Q: One isoleucine stands out on the target, on a helix amid lysines and glutamates. The protein is an XRE family transcriptional regulator from Eubacteriales, possibly just one domain.

Target: MFNNLNAEMARKKISIKALAEITGINYESLKNKMSGATEFKRNEMIQIKKEFPECSLDYLFATEDEKEV

Starting nanobody, numbered sequentially: QVQLVESGGGLVQAGGSLKVSCAASGRTLSVLSVAWFRQAPGKEREFVSGINSEGGTNYADSVKGRFTISRDNTKNTVSLQMDSLKPEDTAVYYCAASASGDLDRRAEEYYGYWGQGTQVTVSS

Predicted complex (target, then binder):
């Protein structure tokens, strides 16, 4: 669902469990948000962004369901 | 969000030893990378040492052979044993955490979560 976020996590060797622990987002909740079952809150995206200082929020949270013209 | 607290700083004579520790309240450090940085007065904060969740370690050249980073998952701490201390080791020592397992990322901007620091002073 979030292909860019998943790619960047793989590049930096960040597990979902590590991301949940460092951001304070509940692990099961984070899994559901990353799969697209529930939506990220703004503050959650800001906390995740701290692990990717070189990436914009738009890049990290882009999804495939957005259609290009 | 993780909150980090350093302890163990103090005053020591050159040639002596000191151990600083980093603890997290309410969060588990075992799945995170933890690094030590230091900042001397008037200087930029610099990387000292890091340890990842798998036990991989990395050291700045200036401290190799004198400093040892270790993790104690039972106590939920990461510690830096500092031996053969020199006056140029005088600094505020900060612990920092990242979810990344990549220890090649030594720059401070790759660490999103920081402690308040502990003062280490080495007298000659």
């Amino acid at each position: 669902m979030f292909n860019n976020l998943n790619a960047e996590m793989a590049r930096k060797k960040i597990s979902i469990k590590a991301l949940a622990e460092i951001t304070g987002i509940n692990y099961e909740s984070l899994k559901n948000k990353m799969s697209g079952a529930t939506e990220f809150k703004r503050n959650e995206m800001i906390q995740i962004k701290k692990e990717f200082p070189e990436c914009s929020l738009d890049y990290l949270f882009a999804t495939e369901d957005e259609k290009e013209v | 969000q993780v909150q980090l607290v350093e302890s163990g700083g103090g005053l020591v004579q050159a040639g002596g030893s000191l151990k600083v520790s980093c603890a997290a309240s309410g969060r588990t450090l075992s799945v995170l990378s933890v690094a030590w940085f230091r900042q001397a007065p008037g200087k930029e904060r610099e990387f000292v040492s890091g340890i990842n969740s798998e036990g991989g370690t990395n050291y700045a050249d200036s401290v190799k052979g004198r400093f040892t980073i270790s993790r104690d998952n039972t106590k939920n701490t990461v510690s830096l044993q500092m031996d053969s201390l020199k006056p140029e080791d005088t600094a505020v020592y900060y612990c920092a955490a990242s979810a990344s397992g990549d220890l090649d990322r030594r720059a401070e901007e790759y660490y999103g979560y920081w402690g308040q620091g502990t003062q280490v002073t080495v007298s000659s």

How do they meet?

A: The binder's CDR1 lies along the helix bearing target A18, E21 and that isoleucine, I22. CDR3 reaches from the target's K12–I14 loop to its Q47, E51 and E54. All structures and binding effects here are computed, not measured.

Q: What does R105E, in CDR3, do to binding?

A: Nothing notable; predicted binding holds steady. R105 pairs with target E54 but sits near the like-charged K12. Glutamate pairs with K12 instead, apparently an even trade. The start remains the running best.

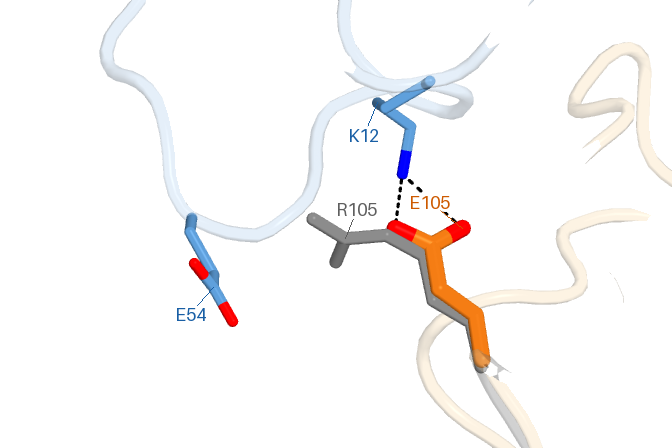
R105E near target K12 and E54, with the old side chain gray, the new one orange and target residues blue. In every panel, a dashed line is a polar contact in that particular model; the description keeps to bonds found in a majority of the models.

Q: Before I order L32N/G112Y, does it hurt binding?

A: Yes, predicted binding suffers badly, and no reliable pose emerges. CDR1's L32 rests on target A18 and I22, while CDR3's G112 grazes K50 and E51. Asparagine may be too polar for that greasy patch, or tyrosine too bulky. Neither stays.

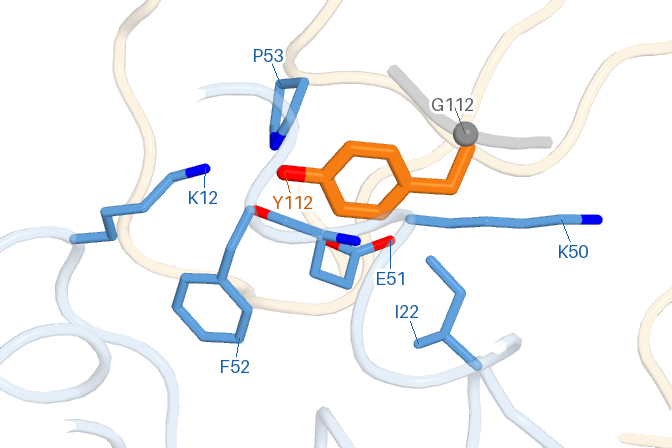
G112Y laid onto the earlier pose, near target K50 and E51.

Q: Is G26F/S100Y harmful or helpful?

A: Harmful, by prediction, so it is dropped. CDR1's G26 skims target E21; CDR3's S100 nestles against K12 and I14, hydrogen-bonding to K12's backbone. Either ring might crowd its spot, but the variant's placement is uncertain.

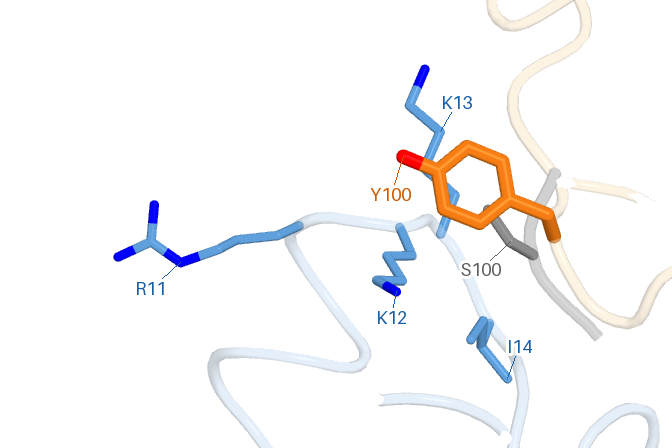
S100Y beside target K12, K13 and I14.

Q: Is Y113R, in CDR3, bad news for binding?

A: No, predicted binding rises, making this the running best. Like tyrosine, arginine leans on target I22 and hydrogen-bonds to Q47. It adds a bond to I22's backbone and contact with K50, which seemingly outweigh sharing that lysine's charge.

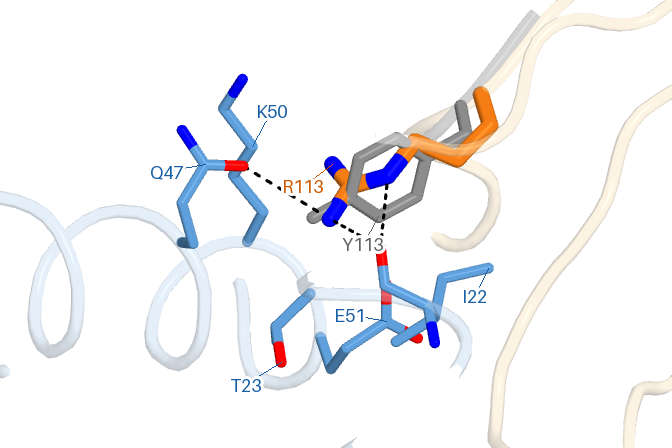
Y113R among target I22, Q47 and K50.

Q: True or false: L32F binds less tightly than the running best.

A: True, far less tightly in the prediction, with no dependable pose. Leucine fits against target A18, E21 and I22. Phenylalanine is also hydrophobic, so size or shape is the likely problem. Leucine stays.

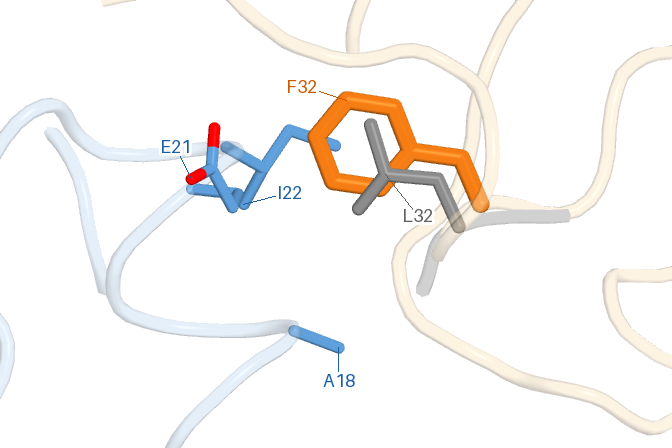
L32F facing target A18, E21 and I22.

Q: If S100R/R113I were made, would it lose grip?

A: Yes, its modelled grip would loosen sharply, leaving no clear pose. Isoleucine cannot make R113's side-chain hydrogen bonds, and arginine at 100 would bring bulk and positive charge beside target K12. Either could be responsible; both are discarded.

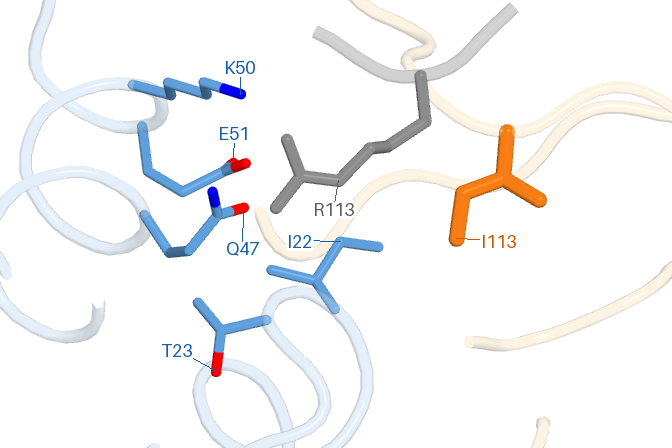
R113I near target I22, Q47 and K50.

Q: What does E109K/R113Y do to binding?

A: Predicted binding barely moves, so the running best stands. CDR3's position 109 only brushes target P53 with either charge. Tyrosine keeps the bonds to Q47 and I22's backbone, which may explain the tie, though its K50 contact goes, as does binder T28's packing on E21.

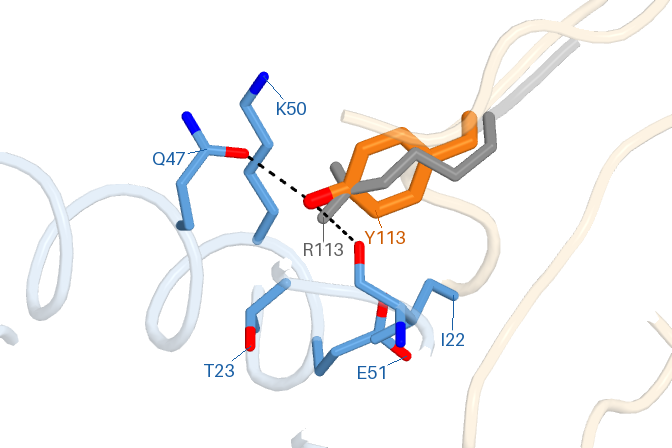
R113Y beside target I22, Q47 and K50.

Q: Before I order V31A/D104F, does it hurt binding?

A: Yes, heavily by prediction, and it is set aside without a trustworthy pose. CDR1's V31 covers target K17, A18 and E21, and alanine would cover less. CDR3's D104 has no lasting target contact, but replacing it might disturb the loop.

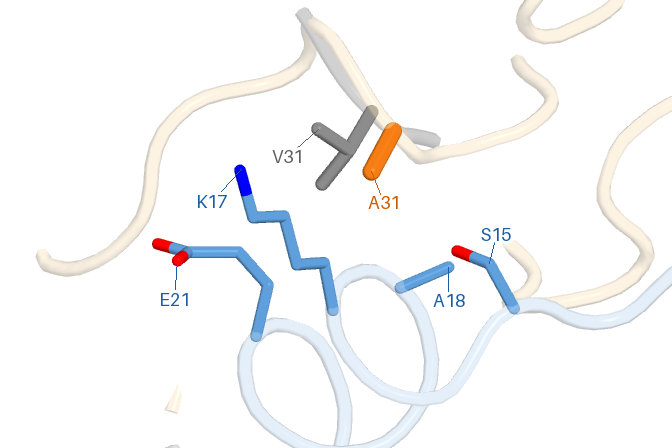
V31A laid onto the earlier pose, facing target K17, A18 and E21.

Q: Is G101Q/G112S, both in CDR3, harmful or helpful?

A: Very helpful, the prediction says, and it becomes the running best. S112 now touches target K50 and hydrogen-bonds to E51, while binder S98 loses its E51 bond. Position 101 keeps its backbone bond to K13 but not K12. Serine's hydroxyl plausibly suits the glutamate, though neither change is isolated.

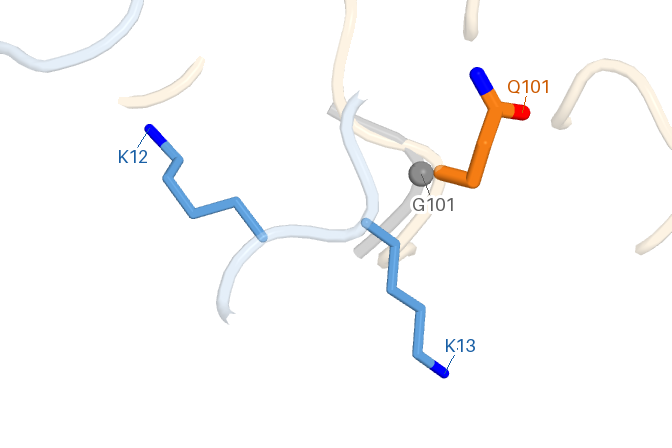
G101Q beside target K12 and K13.

Q: Is A99D/Y110E, also in CDR3, bad news?

A: Yes, predicted binding falls steeply and the pose is unresolved. A99 tucks against target I14, A18 and E51, its backbone bonding to E51. Aspartate would probably bury a charge beside that glutamate. Y110 only grazes K12 and E54, but could share the blame. Neither is kept.

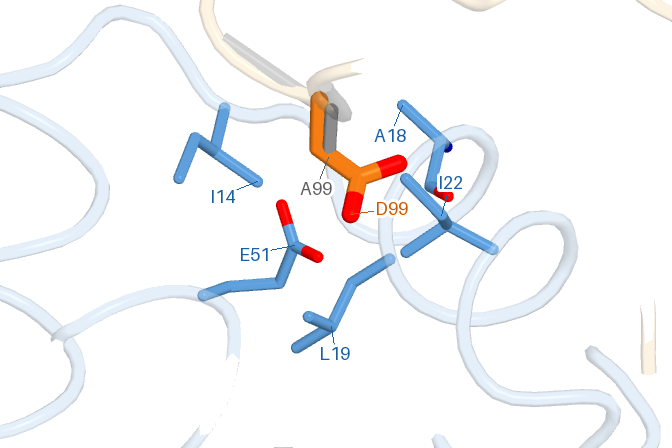
A99D laid onto the earlier pose, among target I14, A18 and E51.

Q: True or false: T28I/D102Y binds less tightly than the running best.

A: True, by a wide predicted margin, so it is dropped. CDR1's position 28 keeps its packing and backbone bond with target E21. CDR3's Y102 lies against K12 and K13, where aspartate hardly reached K12. Despite gains elsewhere, binder S100 leaves I14 and Q101 loses its K13 bond, so the ring may displace the loop.

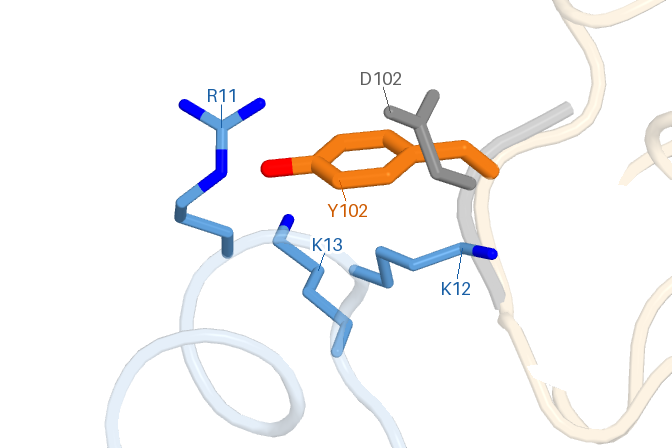
D102Y near target R11, K12 and K13.

Q: If R27V/L32N, both in CDR1, were made, would it lose grip?

A: Yes, its computed grip would loosen greatly, so neither stays. Valine retains target E21 but loses G24. Asparagine scarcely meets A18, E21 and I22, where leucine sits snugly, and binder V31 slips off E21. Both variants with L32N fare badly, suggesting this patch needs a nonpolar partner.

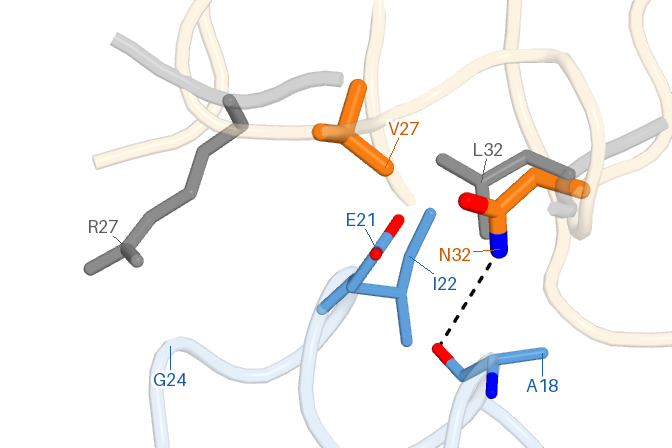
R27V/L32N along target A18, E21, I22 and G24.

Q: What does S112A/R113Y do to binding?

A: It weakens predicted binding and is not kept. Alanine still touches target K50 but cannot hydrogen-bond to E51, though binder S98 regains that bond. Tyrosine holds Q47 but loses I22's backbone. Since R113Y is tolerated alongside E109K, the missing serine hydroxyl may matter.

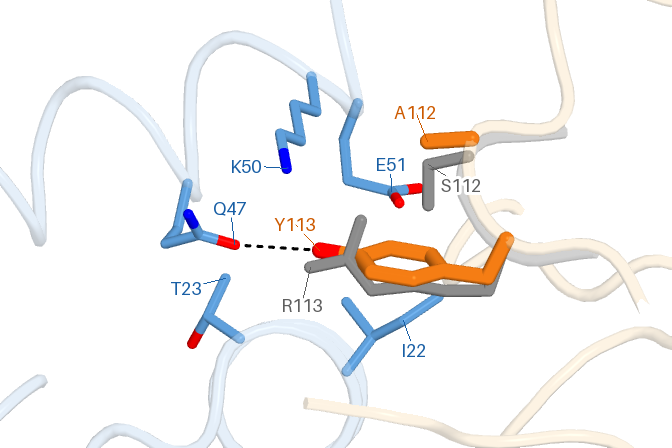
S112A/R113Y near target I22, Q47, K50 and E51.

Q: Before I order S98K/R105E, does it hurt binding?

A: No, it is predicted to help, and becomes the running best. E105 forms a salt bridge with target K12, which arginine here only skims, despite nearby target E54. CDR3's position 98 just brushes I22 and E51 either way, and binder S100 and Q101 each lose a hydrogen bond. R105E alone is neutral in the starting design, so K98 or the altered surroundings may contribute.

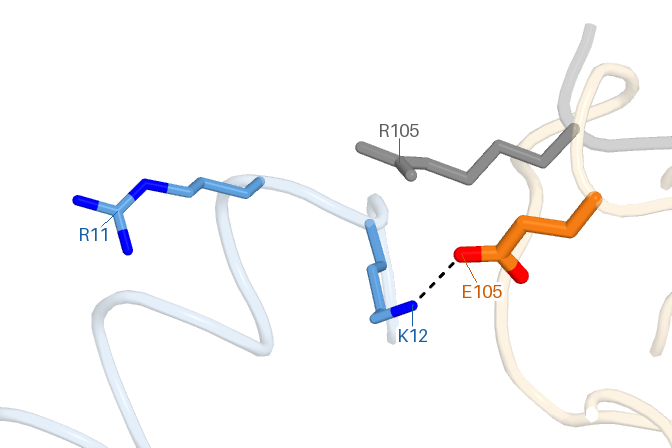
R105E beside target R11 and K12.

Q: Is E54G/K98S, changing the binder's own E54 in CDR2, harmful or helpful?

A: Harmful, according to the prediction, so both are left out. Binder position 54 makes no stable target contact, and 98 remains marginal. The contacts don't explain the loss, though lysine might attract target E51 from a distance.

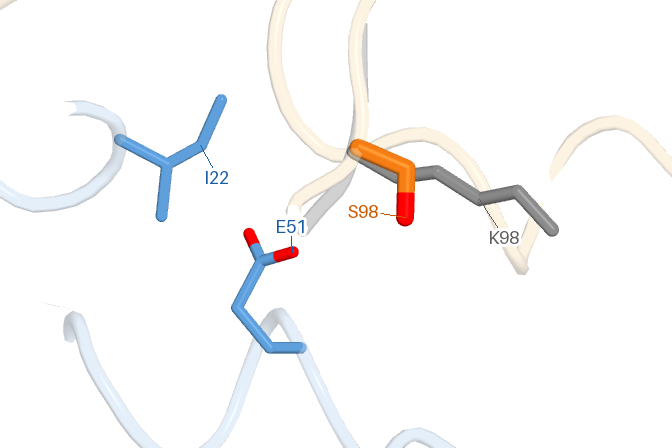
K98S near target I22 and E51.

Q: Is E105T/R113F bad news for binding?

A: Yes, predicted binding drops a long way, and neither is kept. Threonine loses the salt bridge to target K12. Phenylalanine makes no bond to Q47 or I22's backbone and hardly reaches I22. CDR3 thus loses two polar anchors, and their separate costs are unknown.

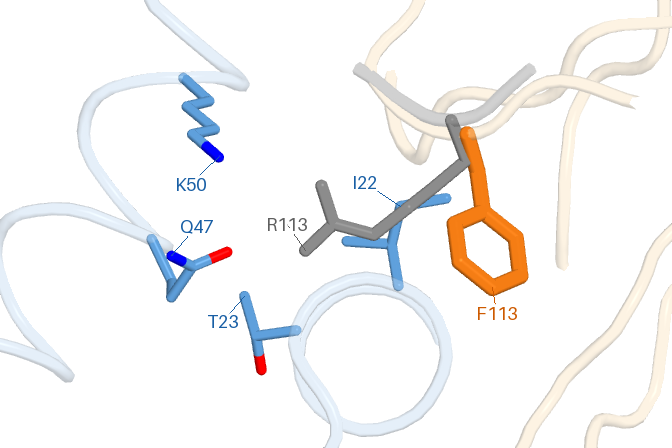
R113F near target I22, Q47 and K50.

Q: Which design is best overall?

A: The one carrying S98K/G101Q/R105E/G112S/Y113R, predicted to bind far better than the start, with a confidently modelled interface.

Final sequence: QVQLVESGGGLVQAGGSLKVSCAASGRTLSVLSVAWFRQAPGKEREFVSGINSEGGTNYADSVKGRFTISRDNTKNTVSLQMDSLKPEDTAVYYCAAKASQDLDERAEEYYSRWGQGTQVTVSS

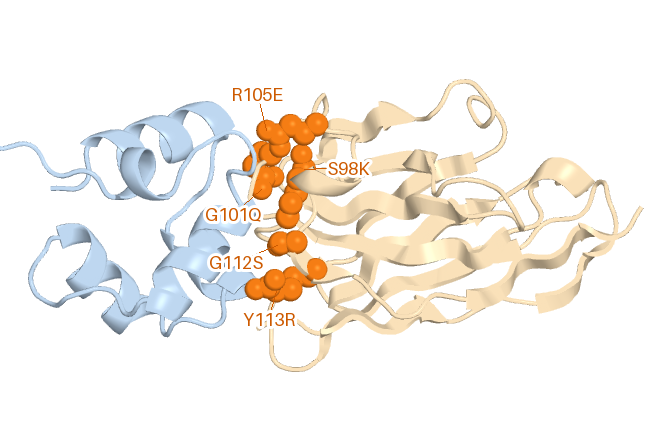
The final complex, target pale blue and binder pale orange, with side chains that differ from the start as orange spheres.

Q: What does this target want from a binder?

A: The predictions favor compact nonpolar side chains on the target's I14, A18 and I22 patch: binder V31, L32 and A99. Polar contacts surround them. Binder T28 and Q101 bond through their backbones, a small hydroxyl at 112 meets target E51, and a long hydrogen-bond donor at 113 reaches Q47 and I22's backbone. Glutamate at 105, facing target K12, is favored together with lysine at 98.

The clearest thing to avoid is phenylalanine at 32. From combined changes, the predictions also disfavor asparagine there, alanine at 31, charge at 99, bulk at 100, 102 or 112, and purely hydrophobic side chains at 113.